Minibinder mutations against a methylated-DNA--protein-cysteine methyltransferase

The target was methylated-DNA--protein-cysteine methyltransferase from Campylobacterales, possibly one domain of it.

Target sequence: MEEVFCGVLESLLGKLKICATKEVILCVDFLENNTKIEIRENSLVIECKKQLKEYFLKERRGFDLPLRICGSEFEKVVYGELLKIPYGEVRTYKQIAQNINKSKACRAVGNANSKNKLAILVPCHRVVAKSGIGGYNGGIDKKIKLLELEKGLA

Starting minibinder, the first reference: MSEMERFLEALKERLREIRRENPEIEFVEVAFQIGGDLIVFQLKIITDEDIERGIERIRRFLESQ

A model of the two together, with the target as the first chain:
């Protein structure tokens, strides 16, 4: 039975919940302002918070963290493909679907993105629609801010 | 040399090779499937110390499984 540690990071996007085991990060989620969580941090939660702070300050473009990614086999394939998108770049849902040899699965890629438990670390914000920005957990305003930050506009 | 040690040494050398061939790349991902989960180590590879730290983290995780 794994022990889970959690903390909260204040950011320009609002509050982020970070949860980890002793060895891996389990989640990074946007929280509503009134949400209360039990805070009990370990060294990995603290390190994740440090790296996210550096990212928001534009001092870090990539992460040095161990992640546990759960989901269906399809979802894990999508998340692996998202991880390949470099800082400051974007891909379309169609490009992701094509890269995983599931060219008809654009909507399913979007559904997988909506289930991403590791915001920012697994960069679903870097996936956009051909016609525009697309959706994002926690709201499209956060996605815009993340993309502007990575392009040096934030 | 154990199988794990051989694997980790090969991974270390591969990370150094990526750095040499792609000096602009600062971060890479190393993935393992364990127990139905995907474990991804996002690693900084700018220095040899970065690579050694990443390899040691992977070793500790694998030994804990």
């Amino acid at each position: 039975m794994e022990e889970v540690f959690c903390g909260v990071l204040e950011s320009l996007l609002g509050k982020l919940k970070i949860c980890a085991t002793k060895e891996v990060i389990l989640c990074v989620d946007f929280l509503e302002n009134n949400t209360k969580i039990e805070i009990r941090e370990n060294s990995l939660v603290i390190e994740c918070k440090k790296q996210l702070k550096e990212y928001f300050l534009k001092e870090r473009r990539g992460f040095d963290l161990p992640l546990r990614i759960c989901g269906s086999e399809f979802e894990k394939v999508v998340y692996g493909e998202l991880l390949k998108i470099p800082y400051g770049e974007v891909r379309t849902y169609k490009q992701i679907a094509q890269n995983i040899n599931k060219s008809k699965a654009c909507r399913a890629v979007g559904n997988a993105n909506s289930k991403n438990k590791l915001a920012i670390l697994v960069p679903c914000h870097r996936v956009v629609a051909k016609s525009g920005i697309g959706g994002y957990n926690g709201g499209i305003d956060k996605k815009i801010k993340l993309l502007e930050l990575e392009k040096g506009l934030a | 040399m154990s199988e794990m040690e051989r694997f980790l040494e090969a991974l270390k050398e591969r990370l150094r090779e990526i750095r040499r061939e792609n000096p602009e790349i600062e971060f890479v991902e190393v993935a393992f499937q364990i127990g139905g989960d995907l474990i991804v180590f996002q690693l900084k590879i700018i220095t040899d110390e970065d690579i050694e730290r990443g390899i040691e983290r992977i070793r500790r995780f694998l030994e804990s499984q």

All structures and effects on binding came from computational prediction, and none was measured.

Trial 1 was L38Q/Q42K: a far worse predicted binder, with no reliable placement on the target. Both positions lay in the binder's second strand, which paired with the target's backbone. L38 had rested against target I69 and K76, while Q42 lay against F63 and L67 and hydrogen-bonded to the L121 backbone. Adding polarity or charge at these largely nonpolar sites was probably costly, though either mutation could have been responsible.

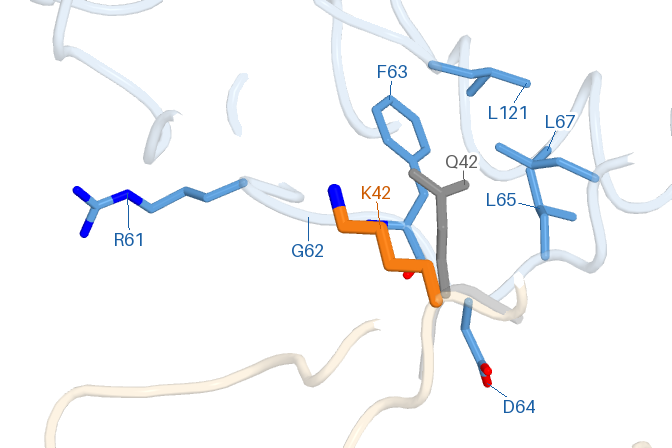
Q42K laid onto the earlier pose near target F63, L67 and L121, with old side chains gray, new ones orange and target residues blue. Each close-up shows one of several predicted models, with close polar atoms joined by dashes; the text follows the consensus of the predictions, so the two can differ.

In trial 2, with F41T included, the binder was predicted to fall far short of the reference and again found no dependable pose. F41, in the second strand, had lain against target P66. Aromatic rings stack well on proline, and a small, polar threonine probably could not replace that surface.

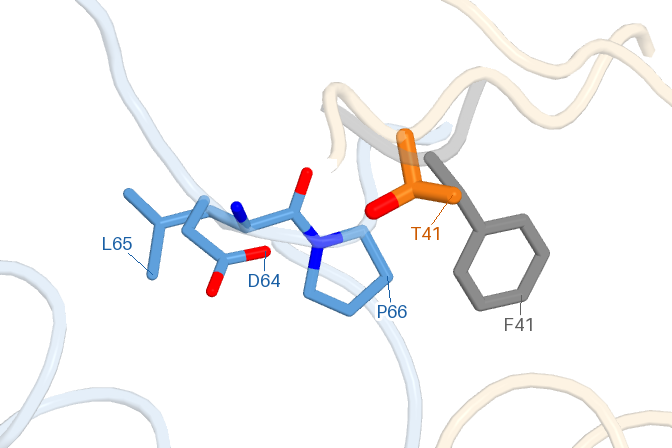
F41T beside target D64, L65 and P66.

Trial 3 made K44A, and the predicted consequence for complex formation was a large gain. K44, in the second strand, had touched target D64 without forming a salt bridge. Alanine kept the contact and added a backbone hydrogen bond to D64, so removing the long side chain may have let the strand settle closer. This design became the reference.

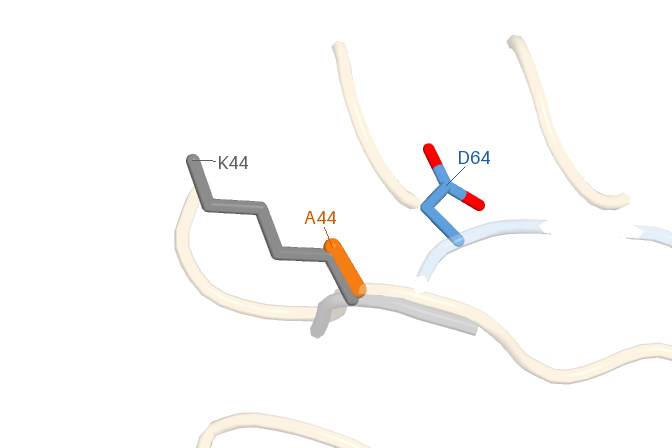
K44A beside target D64.

Trial 4 was F41Y/L43H/R60G: a far worse binder in the model. Y41 still met target P66, H43 only grazed F63 and D64 as leucine had, and binder position 60 made no lasting contact. The hydrogen bond from A44 to target D64 disappeared. Glycine in the second helix or histidine in the strand may have unsettled the binder's fold.

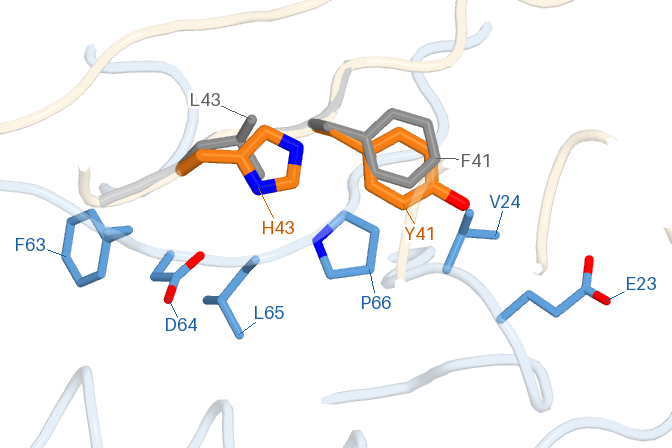
F41Y and L43H with target F63, D64 and P66.

With M4R/F27Y/A44K, in trial 5, the binder was expected to underperform the reference badly. F27, in the first strand, had covered target G62 and F63, but Y27 instead met N34, T35 and K36, suggesting a different docking arrangement. The restored K44 lost hold of target D64, undoing the earlier favorable mutation. Position 4, in the first helix, stayed off the interface.

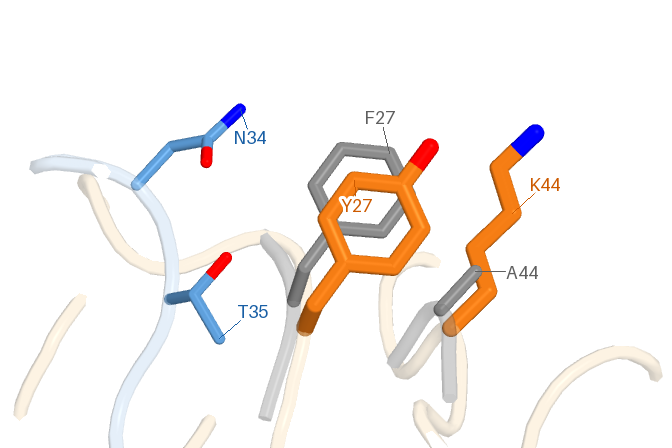
F27Y and A44K with target N34 and T35, the old binder laid onto the new pose.

For D37F/Q42E/L43A, trial 6, the computed effect on complex formation was a large loss, and no credible pose emerged. Phenylalanine could not keep the salt bridge from D37 to target R68. Glutamate brought a charge to the site by target F63 and L67, and alanine may have weakened the binder's own core. These second-strand effects could not be separated.

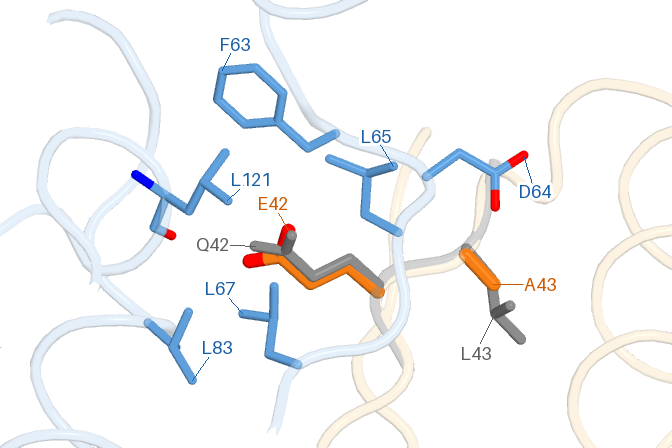
Q42E and L43A with target F63, D64, L67 and L121.

Trial 7 was F27S: a far worse predicted binder. Serine made no lasting contact where the phenylalanine ring had covered target G62 and F63. In this background, nothing appeared to compensate for the lost nonpolar surface.

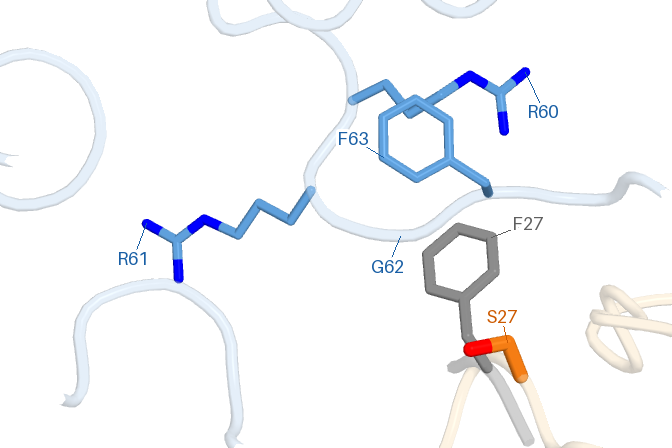
F27S beside target R61, G62 and F63.

Carrying F27Y/R53A, the trial 8 binder was predicted to trail the reference by a wide margin. Y27 again moved to target N34, T35 and K36. In the second helix, A53 gave up the salt bridge to target D64, and R57 lost both its hydrogen bond to the D64 backbone and its contact with P66. The helix's grip had evidently loosened, but neither mutation was tested alone.

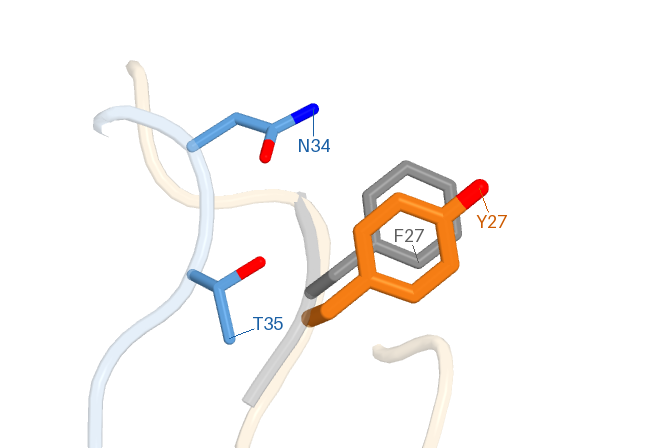
F27Y with target N34 and T35, the old binder laid onto the new pose.

Trial 9 introduced Q42R, and the modelled result was a large loss in binding. Arginine kept the backbone pairing with target L65 but lost the contacts with F63, L67 and L121. Binder L38 also left target I69, and R57 left P66. A long, charged side chain seemed to fit this nonpolar site poorly, as the lysine and glutamate variants had hinted.

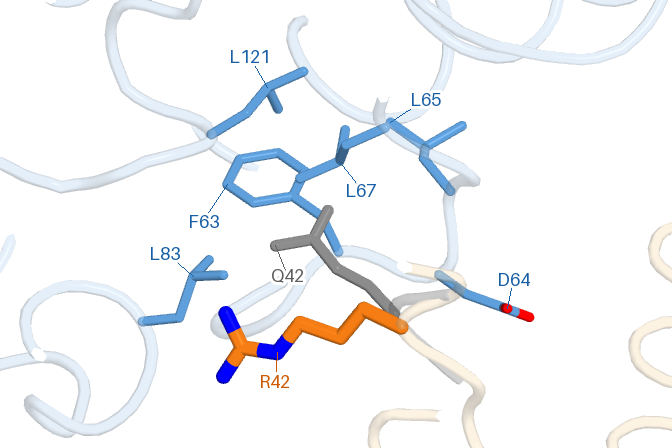
Q42R among target F63, L65, L67 and L121.

Trial 10 was L38I/F41Y/A44L: a far worse binder by prediction. I38 kept its backbone bond to target I69 and still touched K76, but no longer nestled against I69, perhaps because isoleucine branches nearer the backbone. Y41 and L44 retained their predecessors' contacts. Binder I39 reached target V24, while R57 lost P66. These modest shifts did not clearly explain so large a drop.

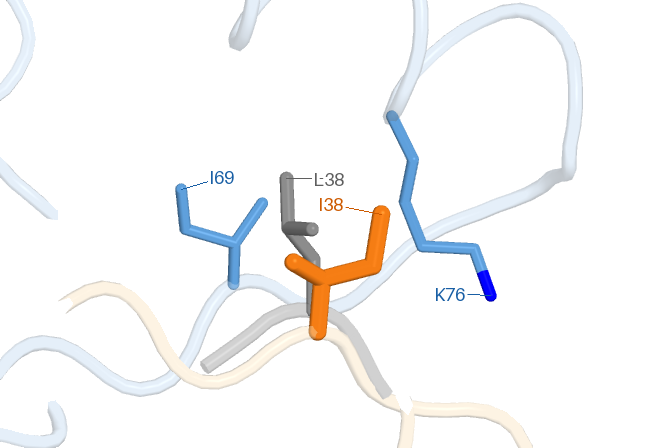
L38I beside target I69 and K76.

With E26D/F27Y/F41L in trial 11, the binder was expected to fall well below the reference. Loop residue E26 had formed a salt bridge with target R61, which the shorter aspartate apparently could not reach. Y27 stayed on target G62 and F63, and L41 on P66. Binder I39 and R57 gained contacts, but A44 lost its hydrogen bond and F61 left target E23 and V24.

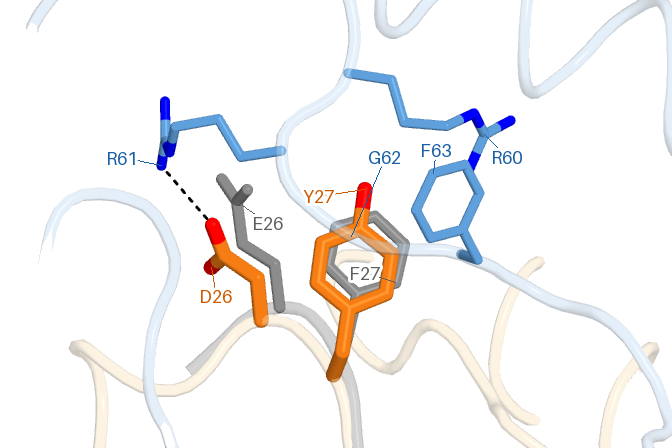
F27Y and E26D near target R61, G62 and F63.

Trial 12 combined F41Y/F61K, with a predicted loss for complex formation. Y41 remained on target P66. In the second helix, K61 traded phenylalanine's contact with target E23 and V24 for a salt bridge to E23. An exposed ion pair may not have repaid the lost ring, although the tyrosine could also have been the cause.

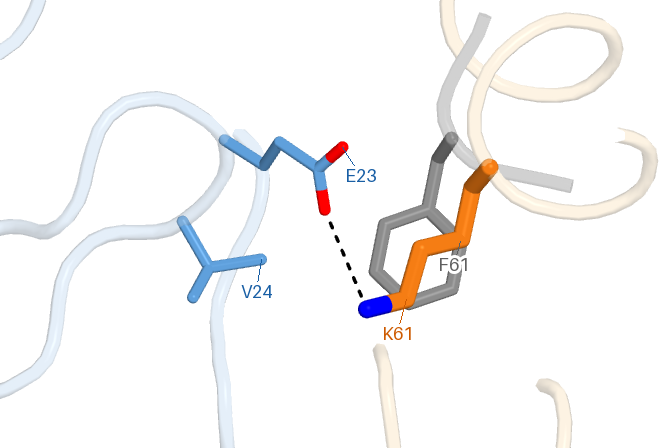
F61K beside target E23 and V24.

Trial 13 was Q42L/I46R: a better predicted binder, and the new reference. L42 kept the contacts with target F63 and L67 and the backbone pairing with L65. The hydrogen bond to target L121 went, as did the one from A44 to D64, so neither was essential. R46, in a loop, sat near the like-charged target R60. Leucine's match to its nonpolar neighbors was therefore the likelier source of the gain, though it was not isolated.

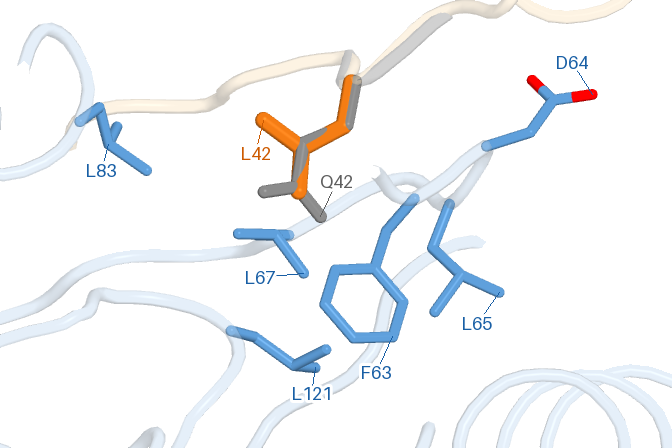
Q42L among target F63, L65, L67 and L121.

With D48E, in trial 14, the binder was predicted to track the reference closely, and the mutation was not kept. This second-helix position had no lasting target contact before or after, and the charge was unchanged.

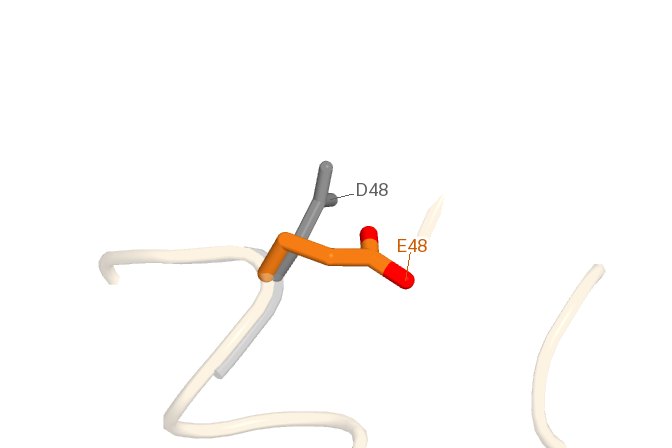
D48E, with no target residue close enough to be drawn.

Trial 15 made F27K/F41Y/L43Y, and the computed consequence was a large loss, with no trustworthy pose. Lysine replaced the ring covering target G62 and F63, and position 41 gained a hydroxyl beside P66. L43 had hardly touched the target, so a bulky tyrosine there may have disturbed the binder itself.

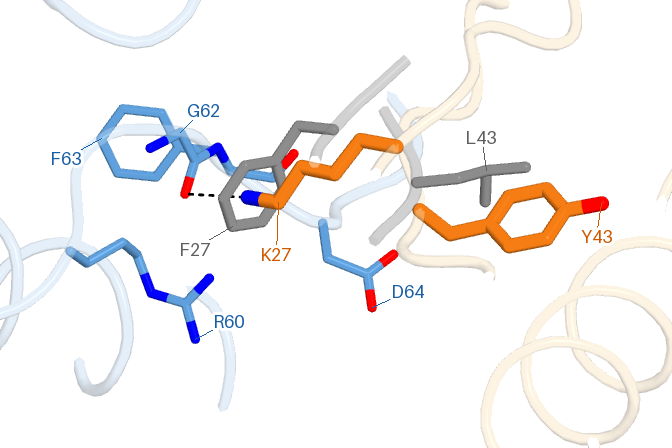
F27K and L43Y near target G62, F63 and D64.

Trial 16 was F27Y/L42I: a far worse modelled binder. Y27 stayed on target G62 and F63 and added a hydrogen bond to the G62 backbone, while I42 kept leucine's partners. Binder S64 reached target E23, and R57 lost P66. The contacts offered little explanation for the size of the loss.

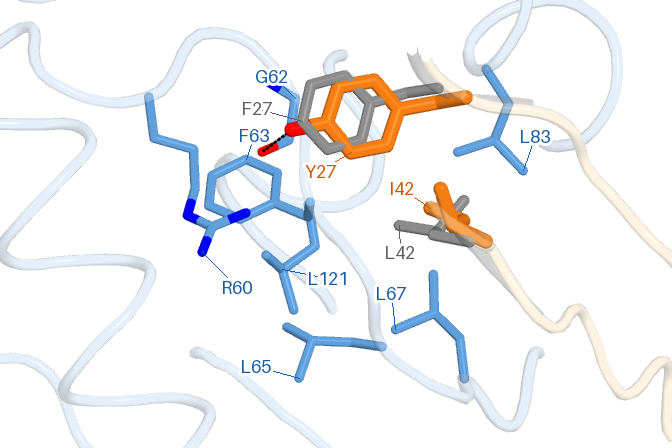
L42I and F27Y with target G62, F63, L65 and L67.

With F27S/E29P/L43V, the trial 17 binder was predicted to outbind the reference, and it took over that role. Unlike in trial 7, S27 touched target G62 and hydrogen-bonded to the F63 backbone. In the same strand, P29 settled against target L83, which glutamate had only brushed in the preceding reference. V43 remained marginal to the interface, E26 leaned on target R61, and F61 lost V24. Proline may have offered a better nonpolar partner and positioned the serine, but no mutation could be credited alone.

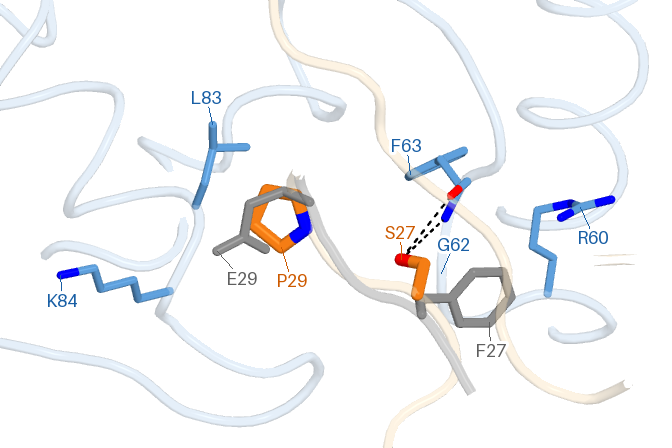
F27S and E29P with target G62, F63, L83 and K84.

For I39W, trial 18, the predicted effect on complex formation was about nil, and it was not kept. The second-strand tryptophan retained the contact with target R68 and added V24. Binder Q33 gained a hydrogen bond to target E73, and V40 reached L67. The site appeared to tolerate bulk without rewarding it.

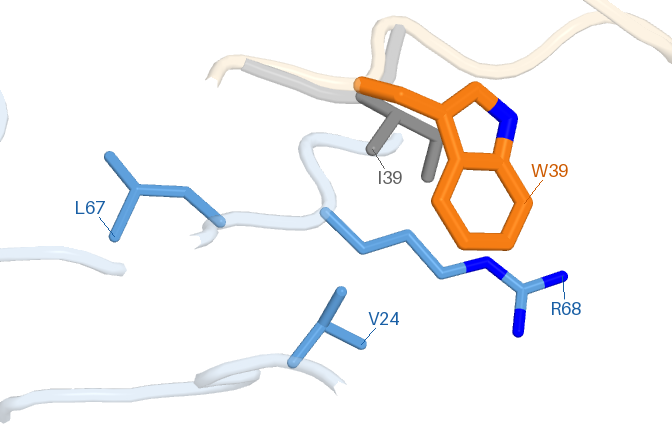
I39W beside target V24, L67 and R68.

Trial 19 was Q33L/L42Q: a worse predicted binder. First-strand position 33 went from grazing target E73 and K76 to grazing only K76. Q42 recovered its hydrogen bond to the target L121 backbone and kept the other contacts. The decline agreed with a preference for leucine at 42, although Q33L may have contributed.

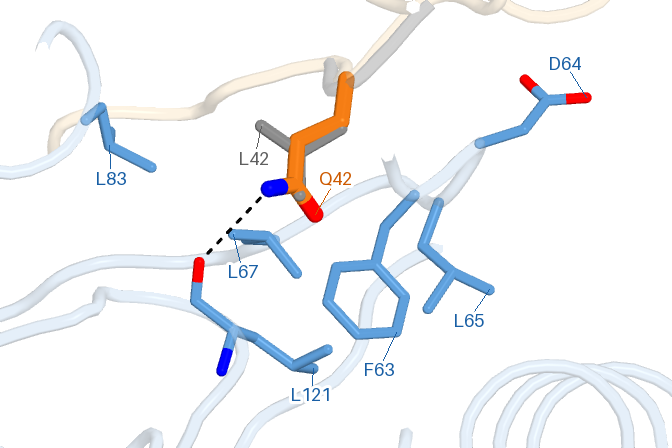
L42Q among target F63, L65, L67 and L121.

The best design came from trial 17 and carried F27S/E29P/Q42L/L43V/K44A/I46R. It was predicted to bind far better than the start, with a confidently modelled interface.

Final sequence: MSEMERFLEALKERLREIRRENPEIESVPVAFQIGGDLIVFLVAIRTDEDIERGIERIRRFLESQ

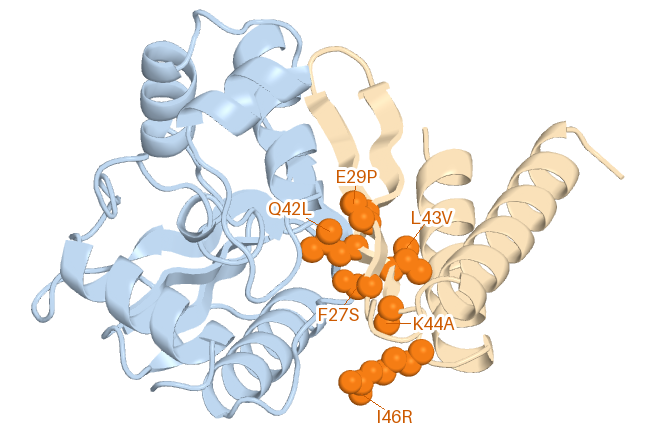
The final complex, with the target pale blue, the binder pale orange and side chains that differ from the start as orange spheres.

Overall, the predictions favored a binder strand paired through the backbones of L38, V40 and L42 with target I69, L67 and L65. Its preferred side chains were nonpolar: leucine at 38 against target I69 and K76, phenylalanine at 41 on P66, and leucine at 42 against F63 and L67. A small alanine at 44 suited the spot beside target D64. Around this strand, the best design kept salt bridges from D37 to target R68 and from R53 and R57 to target D64, along with E26 by target R61 and F61 by target E23. Serine at 27 was favored only in the later background that included P29 against target L83 and V43.

The predictions argued against charge at binder position 42, threonine at 41 and lysine at 44. Tyrosine at 27 or 41 appeared only in losing designs, though always with other mutations. Extra contacts or hydrogen bonds did not by themselves improve predicted binding.